# Refining a minibinder against a carbohydrate sulfotransferase

The target was a carbohydrate sulfotransferase from Bdelloidea, possibly a single domain of it, and the binder had 67 residues. All structures, gains, losses and neutral effects described here were computed rather than measured.

Target sequence: MFVRHPFERLASAYKERIATLEKDRIQPEPYYDDIRKFICQRYTHPNWVRSLLKKVHPCENFIPPFKHFVEFILTNTETSFGIARMDGHWQPYTVVCQVCKFKYNFIGKYETFNHDFNSLLKRLNVSDWNNEKRRGASGHNTWDYQQLFSSLPDNLICRLKRLYNDDFQLFNYRIEDYVNRTTLTC

Starting binder: MEILAVSPEDDELKIKVKSDDEEEVREFIEKNKKNLREDLDENETARFKLFPDEGDNTYLIIIKVED

Backbone model:
Amino acid sequence: MFVRHPFERLASAYKERIATLEKDRIQPEPYYDDIRKFICQRYTHPNWVRSLLKKVHPCENFIPPFKHFVEFILTNTETSFGIARMDGHWQPYTVVCQVCKFKYNFIGKYETFNHDFNSLLKRLNVSDWNNEKRRGASGHNTWDYQQLFSSLPDNLICRLKRLYNDDFQLFNYRIEDYVNRTTLTC
Amino acid sequence: MEILAVSPEDDELKIKVKSDDEEEVREFIEKNKKNLREDLDENETARFKLFPDEGDNTYLIIIKVED
């Protein structure tokens, strides 16, 4: 199986599904418009923004900031039931695949795709396979995603770290790949 | 005039609009200045900035409230 950094996955899901209005998507999904409106109504602050939105355009074409989206997804993560009901695009991998730890003989990473794919071919005894046609993993610019997390206060970063803790541990990812905070205390 | 997107960021509110007439956008700004004034405390000041945006006939309005 191939995995990616939990924060990269979260940022990608935000940019593609929340920060892109349905009218601008190739395949619109009304479900995400409902999420944007819910975040607008539930997490809108300061008060002058809320008042103005009521008069101008009540939560239509609203793009939540990343901070409010993170607050939204964290609201029900105090229980395993709440975590199990998360949208699959930002739900932890280890919740989706409860048996990942001892059913997989190989775990590749998108960050090192060419190396890990060649290692997989070797494990499968594909020594007579012509691997000159290699495929690299397509990824977004990591710098863009790192900027999203720079907008978050430390308490939200710590809660995200806790939510994805098993993913970080099992797949040997580091929060420092996306968060550079010298005084982060969780 | 069409409101394309509304997004708060930190202490600002960004509104993207499309209009064939820039004066229509400026009238929208003046109306919202009046509306916002009614909701602000006496020591608060609203600042509105208007910029052309990347699309044809598109504008970016940035609103910030300061003490």

The binder's first strand lay along a target loop, with Val6 hydrogen-bonding backbone to backbone with target Asn61 and Ile63. Its first helix faced target Trp48, Ser51, Leu52, Lys55 and Val56. Binder Leu13, Ile63 and Val65, from other strands, also rested against Trp48.

## Design 1: Ala5Gln

Binder Ala5, in the first strand, only grazed target Leu21, Asn61 and Ile63. Glutamine was predicted to be neutral and was not kept. It packed against Leu21 and Ile63, but a polar side chain may gain little from such hydrophobic neighbors.

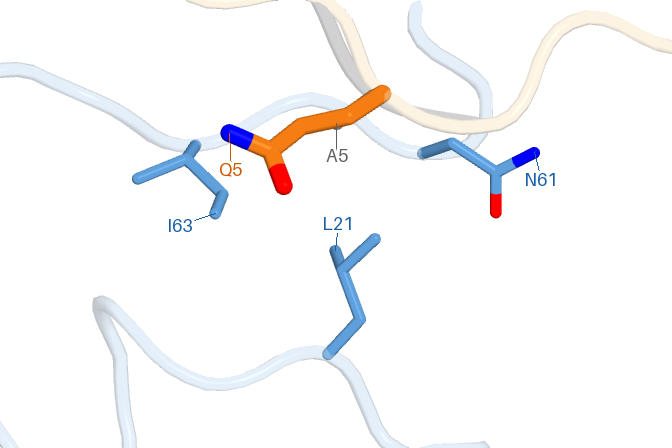
Ala5Gln near target Leu21, Asn61 and Ile63, with the old side chain gray, the new one orange and target residues blue. In every panel, a dashed line is a polar contact in that particular model; the text follows the consensus of the predictions, so the two can differ.

## Design 2: Val6Ser, Ser7Leu, Ile63Tyr

Binder Val6 touched target Leu53, Ser7 touched target Ile63, and the binder's own Ile63 touched Trp48. The design underperformed in silico and was dropped. Ser6 kept the backbone bonds but lost Leu53, Leu7 kept its partner, and Tyr63 added target Leu52. Serine may suit the hydrophobic surroundings poorly, though no substitution was isolated.

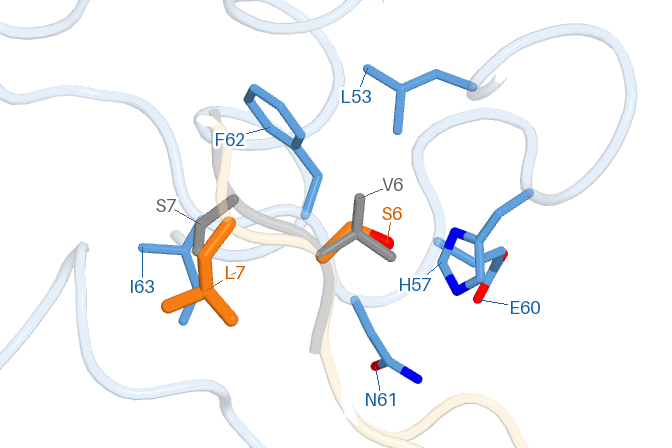
Val6Ser and Ser7Leu with target Leu53, His57 and Glu60 through Ile63.

## Design 3: Asn32Val, Leu36Val

In the binder's helix, Asn32 lay against target Leu52 and Leu36 against Trp48. The pair was predicted to be neutral and was set aside. Both valines kept those partners. Binder Asp39 and Leu40 reached Trp48, but Asp39 lost target Ser51 and its salt bridge to Lys55, perhaps canceling any benefit.

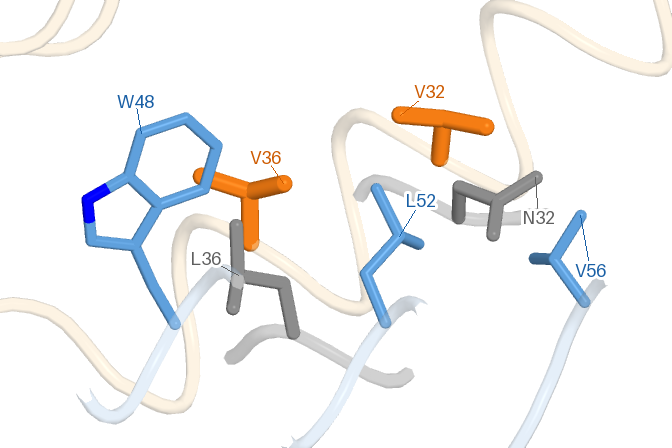
Asn32Val and Leu36Val with target Trp48, Leu52 and Val56.

## Design 4: Val6Leu, Pro8His, Asp11Asn

Binder Val6 contacted target Leu53, Pro8 contacted Phe62 and Pro65, and Asp11, in a loop, brushed Trp48. These substitutions were predicted to strengthen binding, giving a new best design so far.

Asn11 hydrogen-bonded to Trp48, and His8 packed against target Pro46, Val49 and Phe62. Leu6 kept the backbone pairing but lost Leu53. Binder Asp39 and Leu40 also met Trp48. A neutral amide may suit the edge of that aromatic ring better than a charge, but the credit cannot be divided.

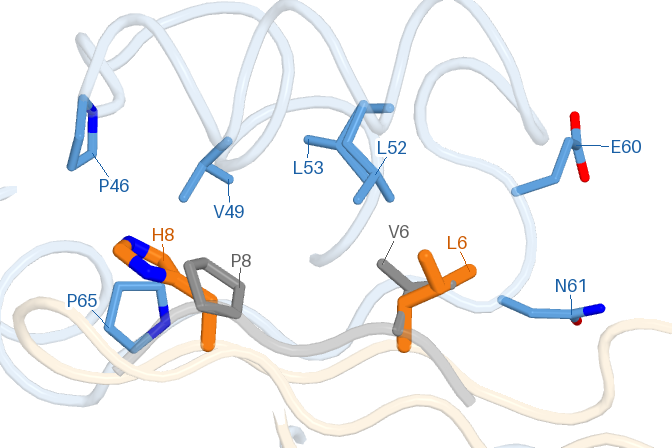
Val6Leu and Pro8His amid target residues including Pro46, Val49, Leu53 and Pro65.

## Design 5: Ser7Ile

Binder Ser7 rested on target Ile63. Isoleucine brought a large predicted loss and was not retained. It touched the same residue, so the contacts do not explain the result.

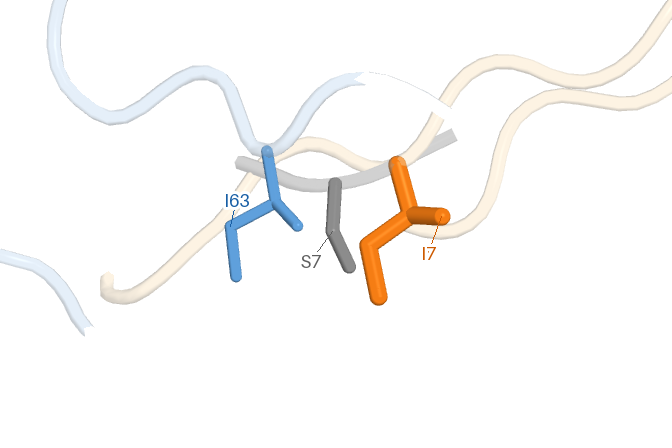
Ser7Ile beside target Ile63.

## Design 6: Ile3Leu, Leu4Ala, Leu36Phe

Binder Ile3 packed against target Val56 and His57, the backbones of Ile3 and Leu4 bonded to target Asn61 and Lys23 respectively, and Leu36 touched Trp48. The variant was a far poorer predicted binder and was discarded. No reliable pose emerged. The strand may have loosened, or phenylalanine may have crowded Trp48.

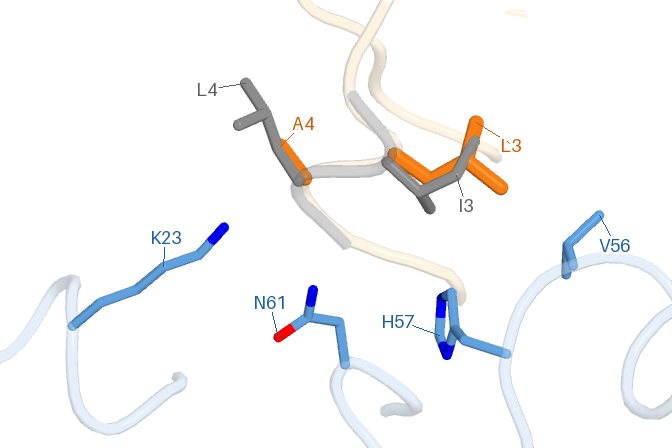
Ile3Leu and Leu4Ala with target Lys23, Val56, His57 and Asn61.

## Design 7: Lys31Ile

Lys31, in the binder's helix, had no consistent target contact. Isoleucine was predicted to be strongly deleterious and was dropped. The binder could not be placed with confidence, which no lost contact explains.

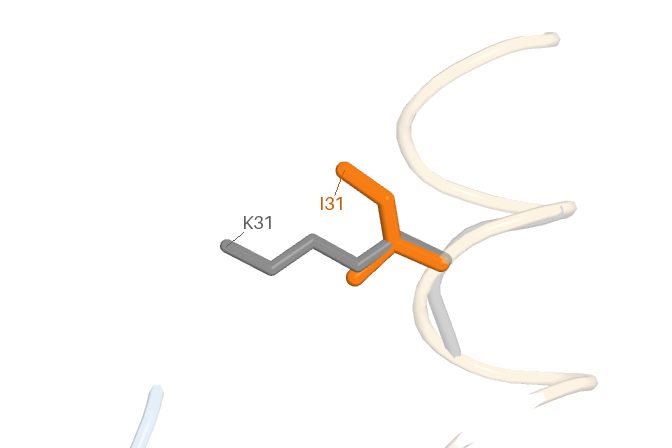
Lys31Ile laid onto the earlier design's pose, with no target residue close enough to draw.

## Design 8: Asn32Val, Leu36Val

This pair was tried again, now on Design 4, where binder Asn32 only grazed target Leu52 and Leu36 touched Trp48. It outperformed that design in silico and became the best design so far.

Both valines packed against Leu52, Val36 kept Trp48, and binder Glu38 gained a salt bridge to target Lys55. Compact hydrophobic side chains plausibly fit this patch, and unlike in Design 3, no salt bridge was lost.

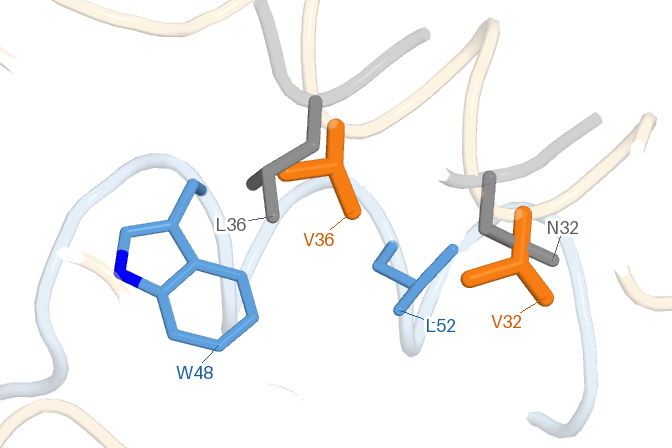
Asn32Val and Leu36Val against target Trp48 and Leu52.

## Design 9: Asn11Phe, Asp39Phe, Ile63Val

All three binder residues met target Trp48: Asn11 by a hydrogen bond, Asp39 and Ile63 by packing. Asp39 also hydrogen-bonded to target Ser51. The substitutions were predicted to weaken binding sharply and were discarded. No dependable pose was found. Phenylalanine cannot form those side-chain hydrogen bonds, which may have contributed.

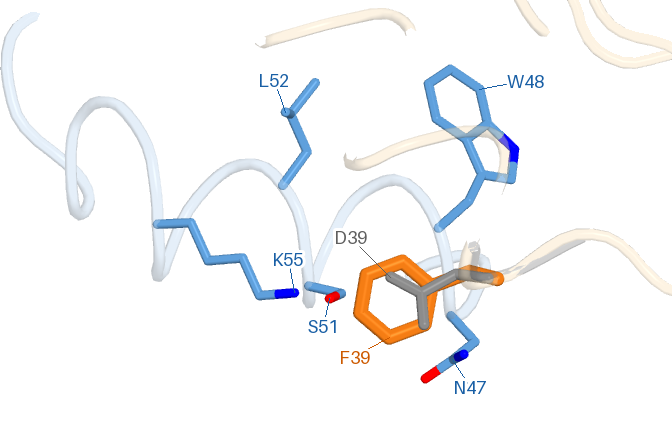
Asp39Phe laid onto the earlier pose, with target Asn47, Trp48, Ser51, Leu52 and Lys55.

## Design 10: Ile3Trp, Glu9Asp, Glu12Met

Binder Ile3 lay against target His57 and bonded through its backbone to Asn61. Glu9 skimmed target Pro65 and Ser151, and Glu12 skimmed Trp48. A large predicted loss followed, and the design was dropped. Its placement was uncertain. Tryptophan may be too bulky at position 3, but it was not tested alone.

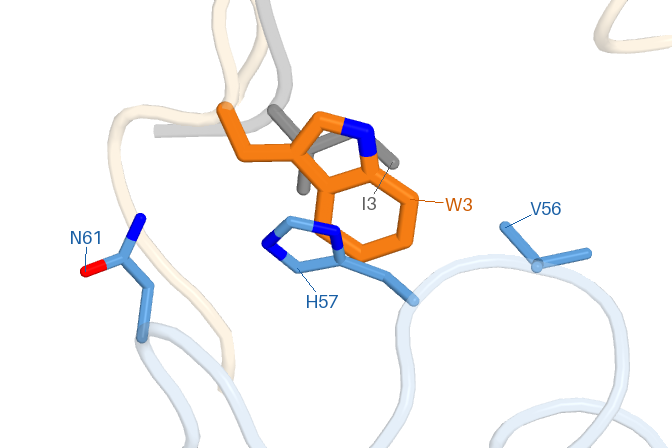
Ile3Trp laid onto the earlier pose, with target Val56, His57 and Asn61.

## Design 11: Asn11Ser, Ile63Leu

Binder Asn11 hydrogen-bonded to target Trp48, and binder Ile63 packed against it. These conservative substitutions underperformed badly in silico and were not kept. Leu63 held its contact, but Ser11 only brushed the ring, and binder His8 lost target Pro65. Serine may be too short to make the hydrogen bond.

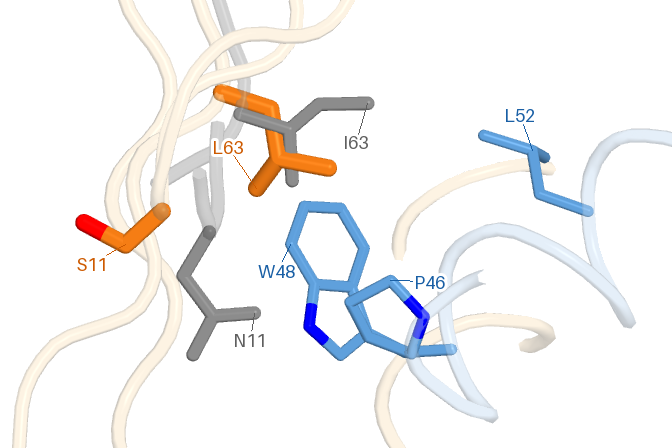
Asn11Ser and Ile63Leu with target Pro46, Trp48 and Leu52.

## Design 12: Ser7Ile

Binder Ser7, still touching target Ile63, was again replaced, this time in Design 8. The substitution was predicted to be beneficial and yielded the best design so far.

Ile7 kept that contact, while neighboring Leu6 gained packing against target Leu53 and Phe62. Isoleucine favors strands and may have seated this one better. Design 5 lacked only the helix valines, so the benefit apparently depended on them, for reasons the contacts leave unclear.

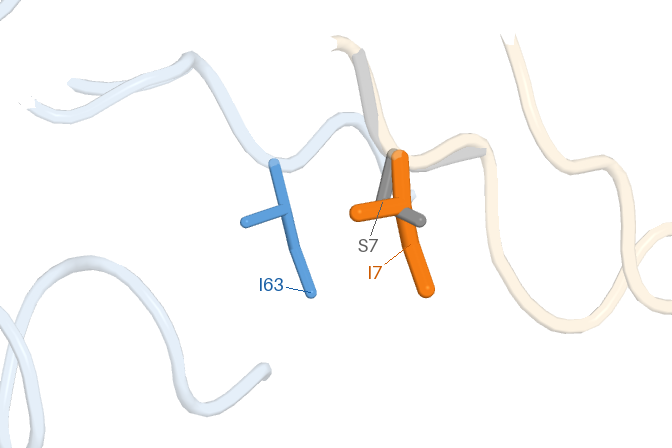
Ser7Ile next to target Ile63.

## Design 13: Leu6Ile, Asn11Gly

Binder Leu6 packed against target Leu53, His57 and Phe62, and Asn11 bonded to Trp48. The pair was predicted to be highly deleterious and was dropped. No trustworthy pose resulted. Glycine removes the hydrogen-bonding side chain, and isoleucine may fit differently, so either could be responsible.

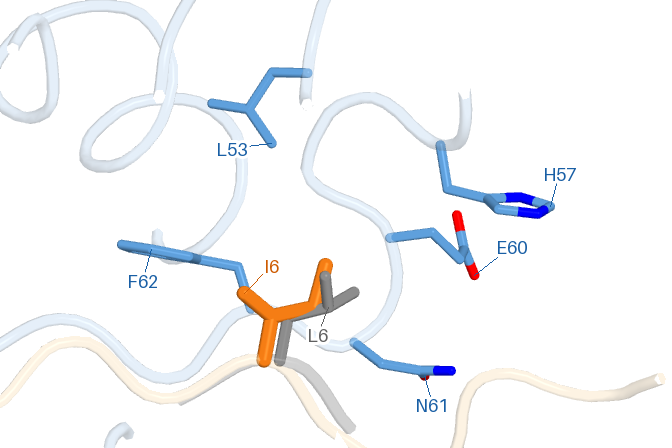
Leu6Ile with target Leu53, His57, Glu60, Asn61 and Phe62.

## Design 14: Asn11Ile, Lys31Ile

Binder Asn11 bonded to target Trp48, and Lys31 now lay against target Val56. The variant was a much poorer predicted binder and was set aside. Ile11 made only glancing contact with Trp48, and Ile31 had no stable partner. The missing hydrogen bond may have mattered, but Lys31Ile alone had already been costly in Design 7.

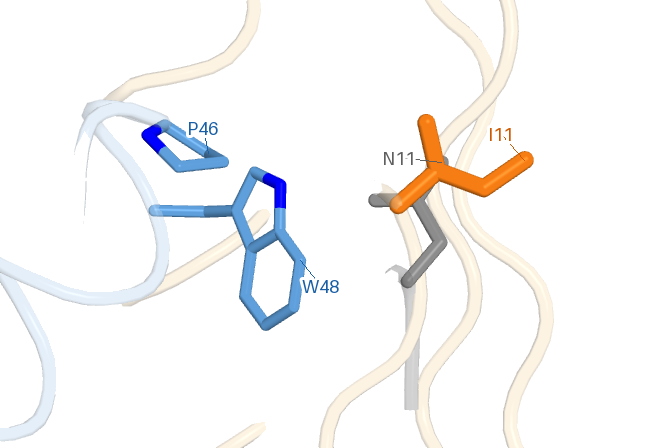
Asn11Ile near target Pro46 and Trp48.

## Design 15: Leu6Trp

Binder Leu6 sat among target Leu53, His57 and Phe62. Tryptophan was predicted to weaken binding greatly and was not adopted.

Trp6 kept the backbone pairing, His57 and Phe62, and traded Leu53 for target Leu52 and Val56. However, binder His8 lost its hydrogen bond to the backbone of target His45, and Asn11 lost its bond to Trp48. The large ring probably shifted the neighboring segment.

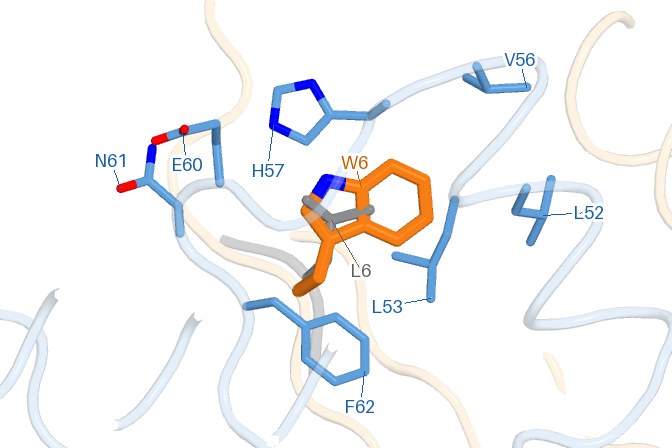
Leu6Trp amid target residues including Leu52, Leu53, Val56, His57 and Phe62.

## What this target wants from a binder

Design 12 was the best overall, a far better predicted binder than the start, with a confidently modelled interface. It carried Val6Leu, Ser7Ile, Pro8His, Asp11Asn, Asn32Val and Leu36Val.

Final binder: MEILALIHEDNELKIKVKSDDEEEVREFIEKVKKNVREDLDENETARFKLFPDEGDNTYLIIIKVED

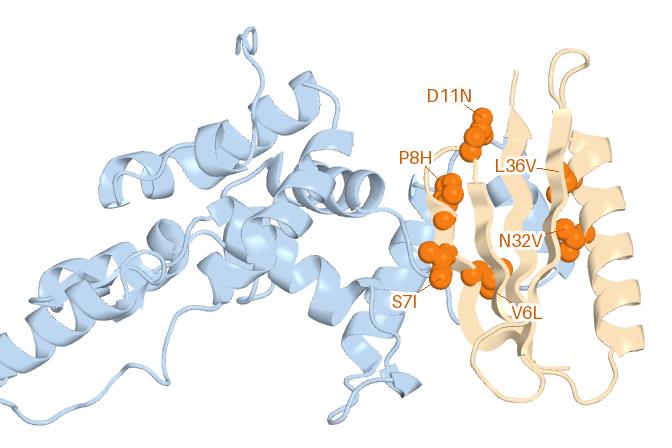
The final complex, with the target pale blue, the binder pale orange and side chains that differ from the start as orange spheres.

The predictions favor a binder strand paired with target Asn61 and Ile63. Along it, they favor leucine at position 6 against Leu53, His57 and Phe62, and histidine at 8 reaching the backbone of His45. Isoleucine at 7 was favored only alongside the helix valines.

On the target helix, they favor enclosing Trp48 and Leu52 with aliphatic side chains at binder positions 13, 32, 36, 40, 63 and 65. Polar partners complete the site: binder Asn11 for Trp48, Asp39 for Ser51, and both Glu38 and Asp39 for Lys55.

The predictions disfavor tryptophan at 6 and isoleucine at 31. Every design that replaced Asn11 or Ile3, or put phenylalanine at 36 or 39, also fared far worse, though always with other substitutions present.